Substitutions in a nanobody directed at a chemotaxis protein

The target is a chemotaxis protein, or possibly one domain of it: MKLEGMILDDSDIIQETKTDRGTGQQIQIGKLNLITTNPTSTIEVKIGTDLWNGGEGGKILKQFIGKRMNFEVEYKAFSFGNDEGKHVSLTGFHLFALPESNK

The starting binder is a nanobody, numbered sequentially along its chain: QVQLVESGGGLVQAGGSLRLSCAASGRTSGIEADGWFRQAPGKEREFVAVVLVNFLDTDYAHSVKGRFTISRDNAKNTVYLQMNSLKPEDTAVYYCAVEVRLSSGGYYDYWGQGTQVTVSS

In silico complex, binder last:
């Protein structure tokens, strides 16, 4: 889906290090704070390690600071299963694709 | 077309520990989440734990929080469930599951055949 918003500054593009508690493996992920209108609000969009790509995702997003635009997101209500044992958890907006880096 | 193979189940005394493994093979590139569910005799299948592949966020059923740990080895496409301080109430068939994003934009869940865990008092 499209989410209209704006990145205000560098501080709204955040890297986090996540550690797997059982294996000790680490990944880098991102968080993006978007300012929306109608109503004015702040929405957190999570960026998985695949799109964050070691910080390169953040560099791309910085090119769009101050630009009101549509971001490609997915509202993830994580759910497993068929008709039995279905579970919904870890909900929120996740970035589905990076904006195109145009000249 | 993901195949899941669970292992590590068995009989254990209360207070003991077991580690379950679930190896994924086939078209694994679309896996976005790994989870564990369990089903005790005469009960509905219930959620145990989940981990998100690209985020490492986790969630647990209240009944296992603090005792069980889900983890993932990305290189092996294997998910683990470390079960500590086991209780007779943990006796169940444990199923691993994965959620896969389809090219059509939807999701499909693949399930293992299950592994029995029996906790004796």
């Amino acid at each position: 889906m499209k989410l209209e918003g704006m990145i205000l500054d560098d501080s709204d593009i955040i890297q986090e290090t996540k550690t797997d508690r059982g294996t000790g493996q680490q990944i880098q992920i991102g968080k993006l704070n978007l300012i929306t209108t109608n109503p004015t609000s702040t929405i957190e969009v999570k960026i998985g390690t695949d799109l964050w790509n070691g910080g390169e995702g953040g560099k791309i997003l910085k090119q769009f600071i101050g630009k009101r635009m549509n971001f490609e997101v997915e509202y993830k209500a994580f759910s497993f299963g068929n008709d039995e044992g279905k579970h919904v958890s870890l909900t929120g907006f996740h970035l589905f694709a990076l904006p195109e880096s145009n000249k | 077309q993901v195949q899941l193979v669970e292992s590590g189940g068995g009989l254990v005394q209360a207070g003991g520990s077991l580690r379950l493994s679930c190896a994924a093979s086939g078209r694994t590139s679309g896996i976005e989440a790994d989870g564990w569910f369990r089903q005790a005799p005469g009960k509905e299948r219930e959620f145990v734990a989940v981990v998100l592949v690209n985020f490492l966020d986790t969630d647990y059923a209240h009944s296992v929080k603090g005792r069980f740990t889900i983890s993932r080895d990305n290189a092996k496409n294997t998910v683990y469930l470390q079960m500590n301080s086991l209780k007779p109430e943990d006796t169940a068939v444990y199923y691993c599951a994965v959620e896969v994003r389809l090219s059509s934009g939807g999701y499909y869940d693949y399930w293992g055949q299950g592994t029995q865990v029996t906790v004796s008092s």

All structures here are modeled, and every effect on binding is a prediction drawn from them rather than a measurement.

1. Consider F55S with D57N, which together are predicted to weaken binding greatly. In the starting design, the initial reference, CDR2 residue Phe55 packs against target Lys46, Ile47, Gly48 and His94, while Asp57 forms salt bridges with target Lys18 and Lys46. The mutant gives up both a large nonpolar surface and a negative charge. It has no reliably modeled pose, so neither loss can be singled out, and the reference stands.

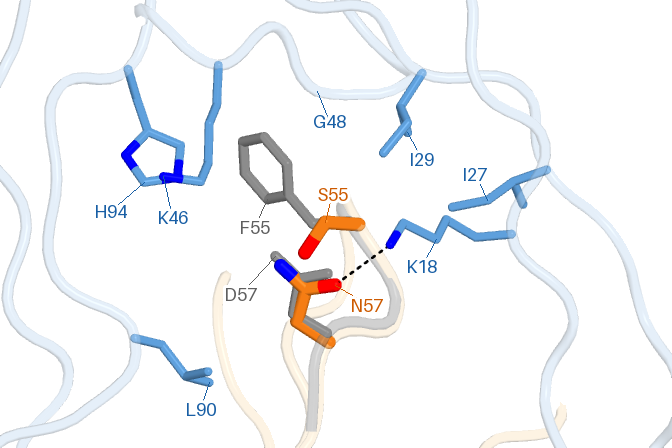
F55S and D57N near target Lys18, Lys46 and His94, with old side chains in gray, new ones in orange and target residues in blue. In every panel, a dashed line is a polar contact in that particular model; some don't hold up in repeat predictions, and the text doesn't count them.

2. As a result of F55Y and Y107E, predicted affinity is essentially neither gained nor lost. Tyr55 keeps the phenylalanine's packing and adds hydrogen bonds to target His94, Gly48 and Lys18. In CDR3, Glu107 replaces a hydrogen bond to target Glu74 with a close approach of like charges. A gain and a penalty may cancel here, and neither substitution is kept.

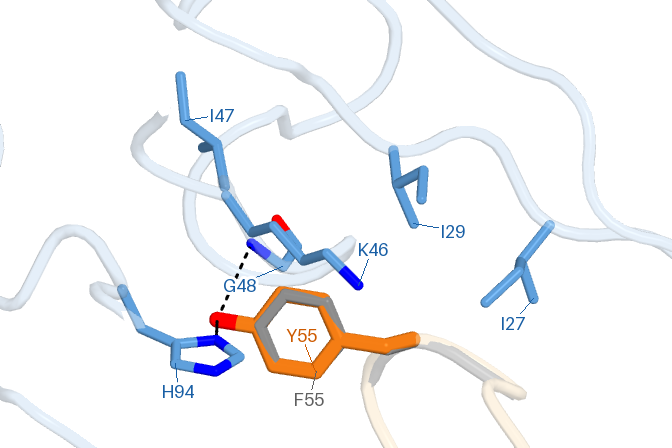
F55Y with target Lys46, Ile47, Gly48 and His94.

3. Binding strength for the V50L, L52V mutant seems level with the reference in the model. In CDR2, Leu50 retains target Phe80 but loses Phe78, while Val52 retains Phe78 but loses Leu90. Binder Phe55 also picks up target Ile29. This nonpolar patch appears to tolerate some redistribution of aliphatic bulk, and the reference is unchanged.

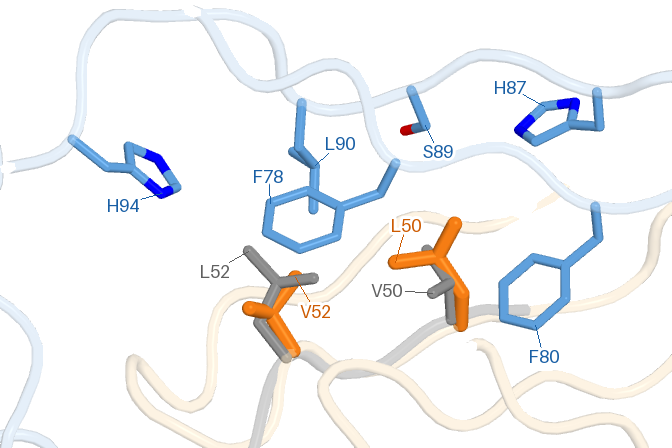
V50L and L52V with target Phe78, Phe80 and Leu90.

4. N54Q renders the binder more potent in prediction. Asn54, in CDR2, already hydrogen bonds to target Asp50 and pairs backbone to backbone with Thr49. Gln54 preserves these bonds and adds others to the backbone of Thr49 and Asp50, plausibly because its amide reaches further. Binder Phe55 gains target Ile29, although binder Glu32 loses its salt bridge to target Lys76. This mutant becomes the reference.

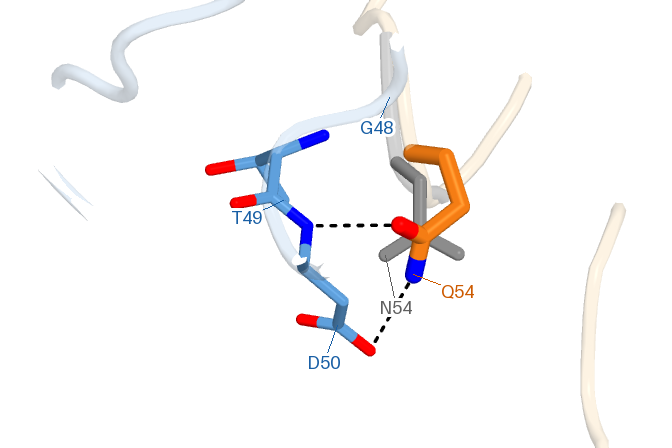
N54Q with target Gly48, Thr49 and Asp50.

5. The Q54G change hurts predicted binding. Glycine retains only the backbone pairing with target Thr49, giving up the other hydrogen bonds and the packing on Asp50. This supports the inference that the side chain itself contributes, although glycine may also loosen the loop. Gln54 stays.

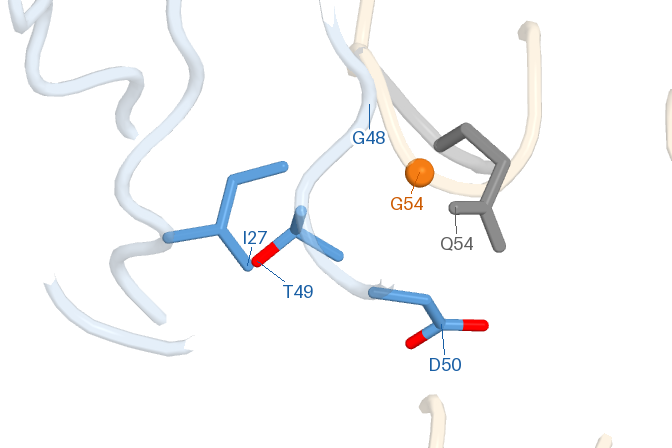
Q54G with target Gly48, Thr49 and Asp50.

6. Consider V53N, which tends to worsen binding in the model. Both valine and asparagine merely graze target Ile27 from this CDR2 position, and binder Glu32 even regains its salt bridge to target Lys76. The contacts do not explain the decline, though valine may help to shape the loop. It is retained.

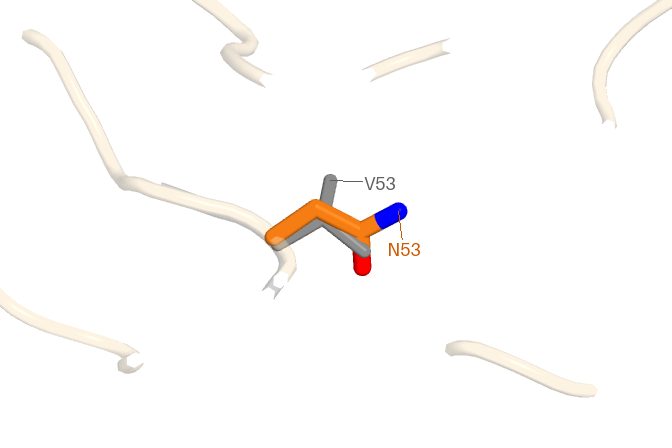
V53N, with no target residue near enough to be drawn.

7. As a result of F55W, predicted affinity is lost. Trp55 still packs on target Lys46, Gly48 and His94, but loses Ile29, Ile47 and the backbone hydrogen bond to Lys18. Since tyrosine was accommodated in mutant 2, the likely difficulty is that the broader indole ring seats poorly. The reference keeps Phe55.

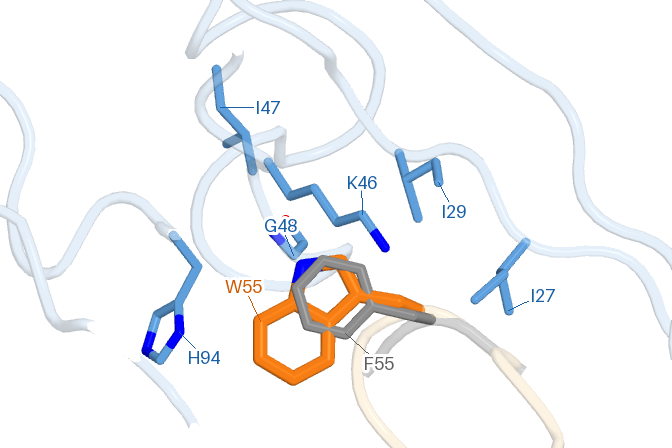
F55W with target Ile29, Lys46, Ile47, Gly48 and His94.

8. Computed binding strength for the L52F, D57S mutant seems lower than for the reference. Phe52 packs on target Phe78 and Leu90 as leucine does, whereas Ser57 forfeits the salt bridges to target Lys18 and Lys46. Binder Glu99 and Tyr107 also lose polar contacts. The missing charge is a plausible cause, but the larger ring at 52 may contribute, and both substitutions are dropped.

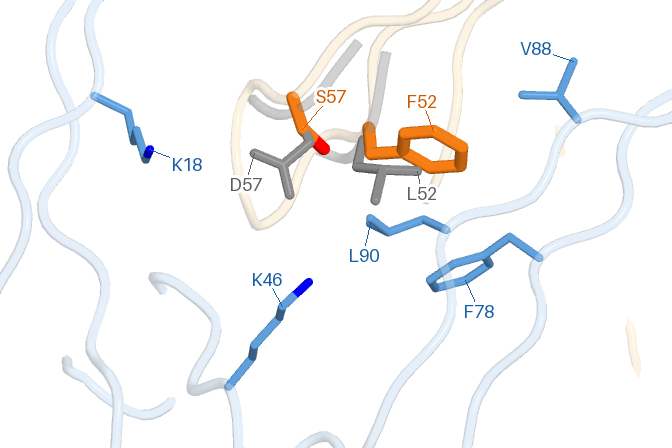
L52F and D57S with target Lys18, Lys46, Phe78 and Leu90.

9. E99L with Y107F renders the binder more potent in the model. In the reference these CDR3 residues make polar contacts, Glu99 with target Lys76 and Tyr107 with target Glu74 and Lys76. Leu99 instead packs on target Phe78, Ser79 and Phe80, and Phe107 joins it on Phe78. Binder Trp111 gains target Phe80, and binder Glu32 takes over the salt bridge to Lys76. Covering the target's aromatic rings with nonpolar groups probably outweighs the lost bonds. The pair is carried forward together as the new reference.

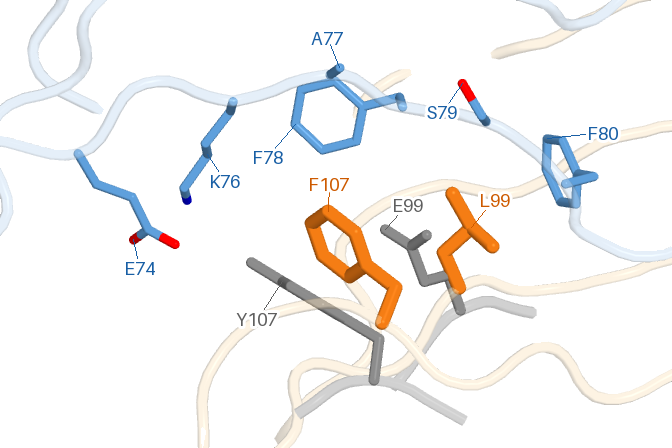
E99L and Y107F with target Glu74, Lys76, Phe78, Ser79 and Phe80.

10. The combined E32W and D59N change hurts predicted binding. In CDR1, Trp32 trades the salt bridge with target Lys76 for packing on Phe78 and Leu90. In CDR2, Asn59 loses the aspartate's packing on target Leu90 and only brushes His87 and Val88. Added nonpolar surface thus seems no guarantee of a gain, although the effects cannot be separated. Neither substitution is adopted.

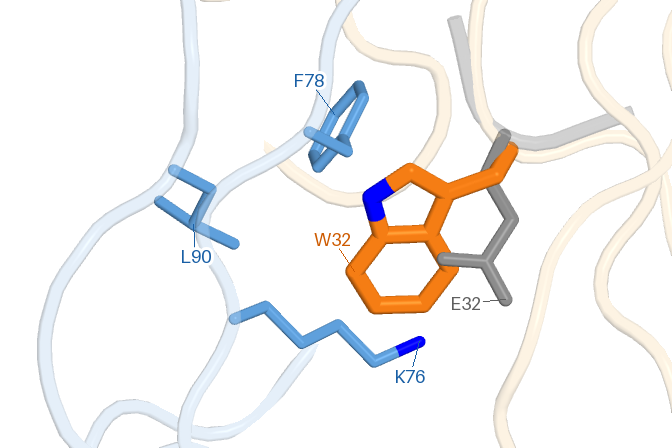
E32W with target Lys76, Phe78 and Leu90.

11. Consider L52A, which is expected to worsen binding severely. Alanine still touches target Phe78 but no longer reaches Leu90, and binder Gln54 loses its hydrogen bonds to the backbone of target Thr49 and Asp50. Valine also lacked the Leu90 contact in mutant 3, with no net cost alongside Leu50. The inference is that CDR2 needs enough bulk here to stay seated, so Leu52 remains.

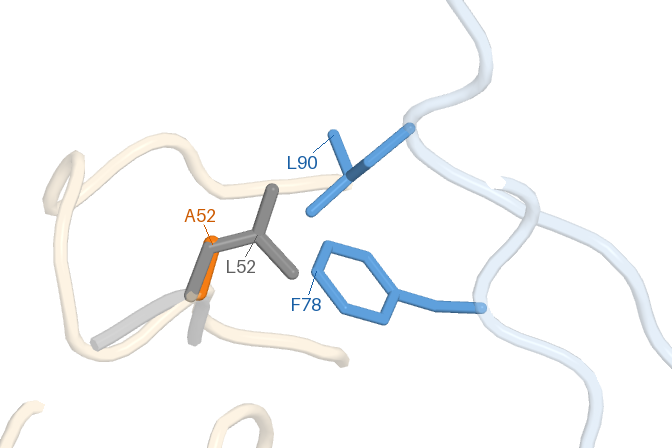
L52A with target Phe78 and Leu90.

12. As a result of L52Y, much predicted affinity is lost. Tyr52 keeps target Phe78 and hydrogen bonds to His87, but leaves Leu90. Elsewhere, binder Asp57 loses its salt bridge to target Lys46, and binder Phe55 its backbone bond to target Lys18. A long, polar-tipped ring appears to displace the neighboring loop residues, and the mutant is set aside.

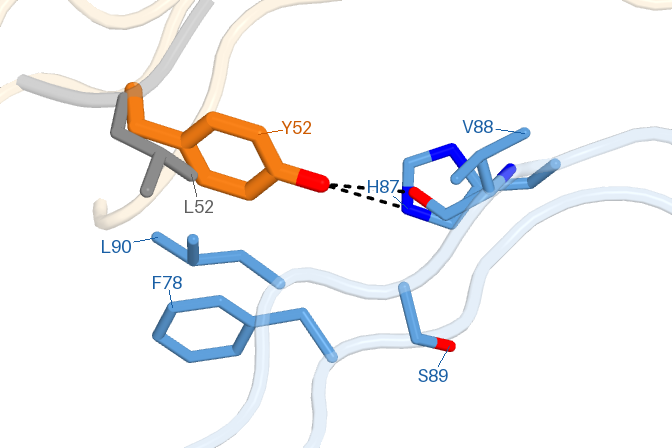
L52Y with target Phe78, His87 and Leu90.

13. Modeled binding strength for the L52K mutant seems far lower than for the reference. Lys52 packs on target Phe78 and hydrogen bonds to Ser89, but Leu90 is again abandoned, and binder Asp57 and Phe55 suffer the same losses as with tyrosine. A new hydrogen bond apparently cannot repay placing a long, charged side chain in this nonpolar site. Leucine is kept.

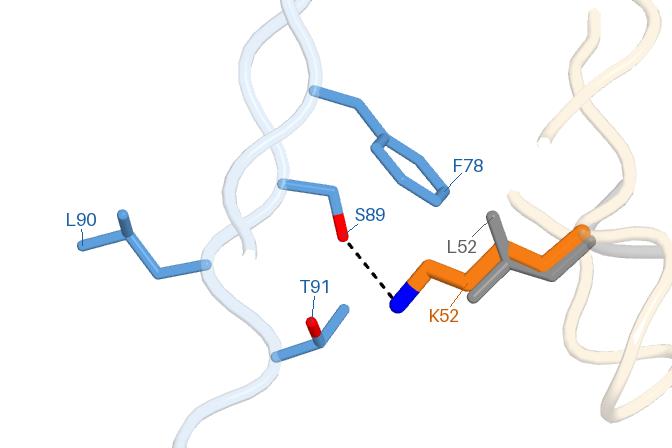
L52K with target Phe78, Ser89 and Leu90.

14. L56D renders the binder far less potent in prediction. Leu56, in CDR2, lies against target Lys18, Thr19, Asp20 and Ile27. Aspartate gains a salt bridge to Lys18 but loses the other residues, and binder Gln54 loses hydrogen bonds to target Thr49 and Asp50. Broad packing seems to matter more here than charge pairing, and nearby target Asp20 may repel the acid. The reference is unchanged.

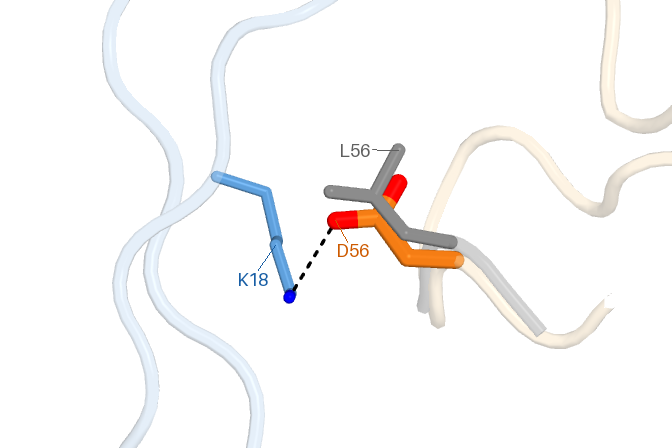
L56D with target Lys18, the old binder being superimposed on the new pose.

15. The combined R101L and F107Y change hurts predicted binding. Arg101, in CDR3, forms a salt bridge with target Glu74, despite lying near the like charge of Lys76, whereas Leu101 makes no persistent contact. Tyr107 packs on target Phe78 just as phenylalanine does. The lost salt bridge is therefore the likelier cause, though it is not tested alone. Both substitutions are discarded.

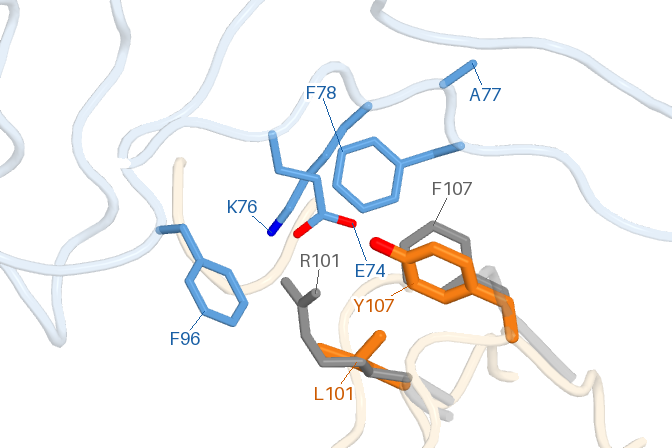
R101L and F107Y with target Glu74, Lys76 and Phe78.

16. Consider L52I with F55L, which together tend to improve modeled binding. Ile52 preserves the packing on target Phe78 and Leu90. Leu55 keeps target Ile29, Lys46, His94 and the backbone bond to Lys18, while releasing Ile47 and Gly48. With no new contacts, the gain is not readily explained, though compact aliphatic groups may fit with less strain. The reference now takes both substitutions.

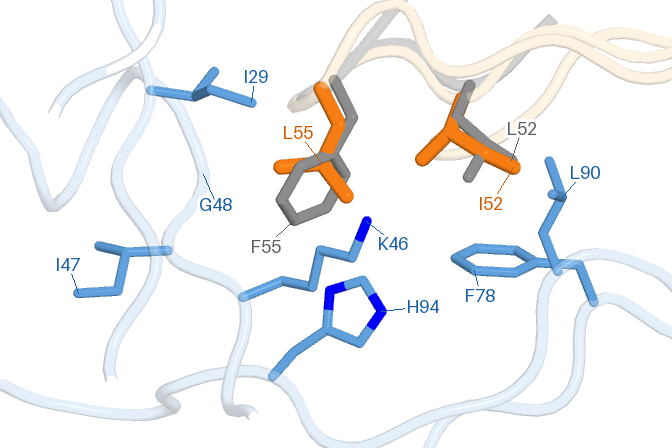
L52I and F55L with target Ile29, Lys46, Phe78, Leu90 and His94.

17. As a result of D34S and F107W, computed affinity stays about where it was. CDR1 position 34 scarcely touches target Phe80 as either aspartate or serine. Trp107 keeps target Phe78, adds packing on Lys76 and hydrogen bonds to the backbone of Ala77. There appears to be room for a larger ring, but the added contacts bring no net benefit in this pair, which is not retained.

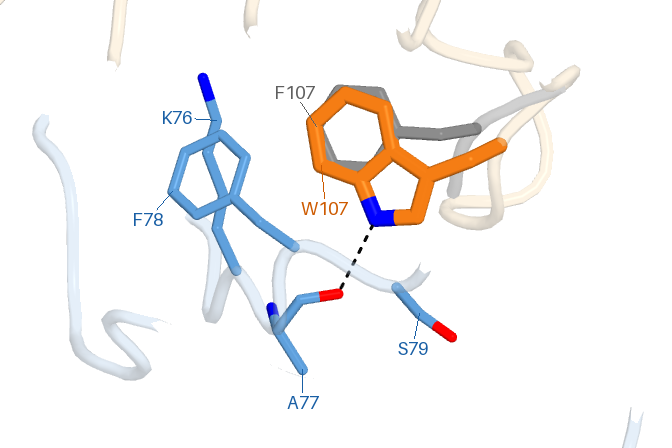
F107W with target Lys76, Ala77 and Phe78.

18. Predicted binding strength for the E32M, D59R mutant seems far below that of the reference. Met32 exchanges the salt bridge with target Lys76 for packing on Phe78. Asp59 hydrogen bonds to target Ser89 and packs on Leu90, while the longer Arg59 bonds to the Ser89 backbone and also reaches Val88. Framework residues Phe37 and Phe47 lose target His87, which suggests that this edge of the interface shifts. As in mutant 10, the acids are replaced together, so neither can be blamed alone. Both stay.

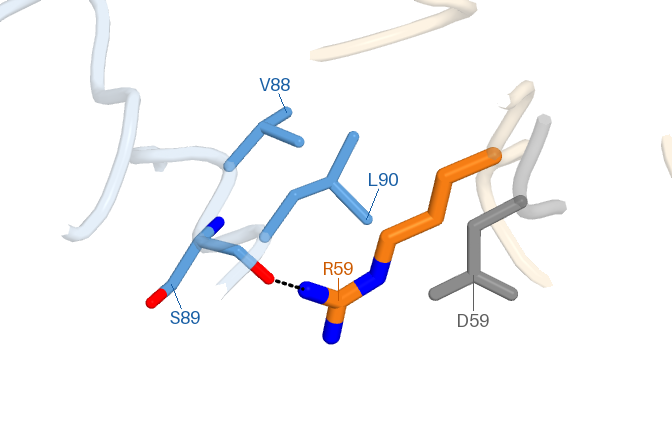
D59R with target Val88, Ser89 and Leu90.

19. D57Y with D109S renders the binder much less potent in the model. Tyr57 packs on target Lys46 but cannot replace the salt bridges to Lys18 and Lys46, and binder Leu55 and Asp59 lose hydrogen bonds as well. In CDR3, Ser109 keeps the aspartate's bond to the backbone of target Gly81. This points toward position 57, in agreement with mutants 1 and 8, although each carries a second substitution. The reference stands.

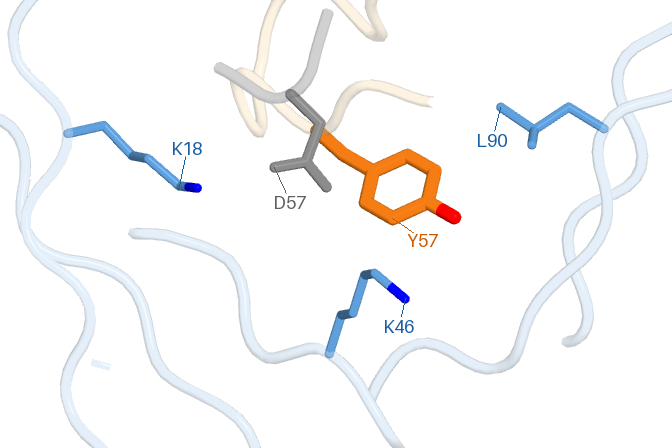
D57Y with target Lys18, Lys46 and Leu90.

The best design is mutant 16, which combines L52I, N54Q, F55L, E99L and Y107F. Its interface is modeled with confidence, and it is predicted to bind far better than the starting design.

Its sequence is: QVQLVESGGGLVQAGGSLRLSCAASGRTSGIEADGWFRQAPGKEREFVAVVIVQLLDTDYAHSVKGRFTISRDNAKNTVYLQMNSLKPEDTAVYYCAVLVRLSSGGFYDYWGQGTQVTVSS

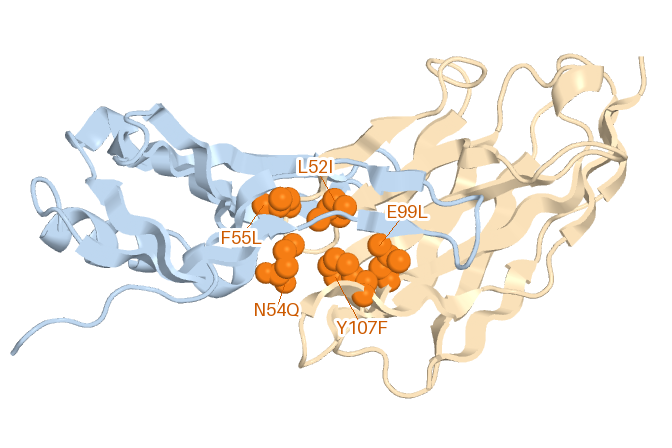
The whole final complex, with the target in pale blue, the binder in pale orange and side chains that differ from the start as orange spheres.

The predictions favor a binder that covers target Phe78, Phe80 and Leu90 with nonpolar side chains. Leu99 and Phe107 supply these from CDR3, with Val50 and a medium-sized aliphatic residue at 52 from CDR2, and the framework aromatics Phe37, Phe47 and Trp111 extend the cover over target Phe80 and His87. The rest of CDR2 is also demanding. The models prefer valine at 53, glutamine at 54 to hydrogen bond with target Thr49 and Asp50, leucine or a single aromatic ring at 55 against target Lys46 and His94, and leucine at 56 against target Ile27 and its neighbors.

Around this packing, the predictions favor keeping Asp57 opposite target Lys18 and Lys46, Arg101 opposite target Glu74, Glu32 near target Lys76 and Asp59 beside target Ser89, though the evidence for each comes from paired substitutions. They most clearly disfavor alanine, tyrosine or lysine at 52 and aspartate at 56, followed by asparagine at 53, glycine at 54 and tryptophan at 55. A new hydrogen bond or salt bridge is not expected to help when it costs CDR2 its existing fit.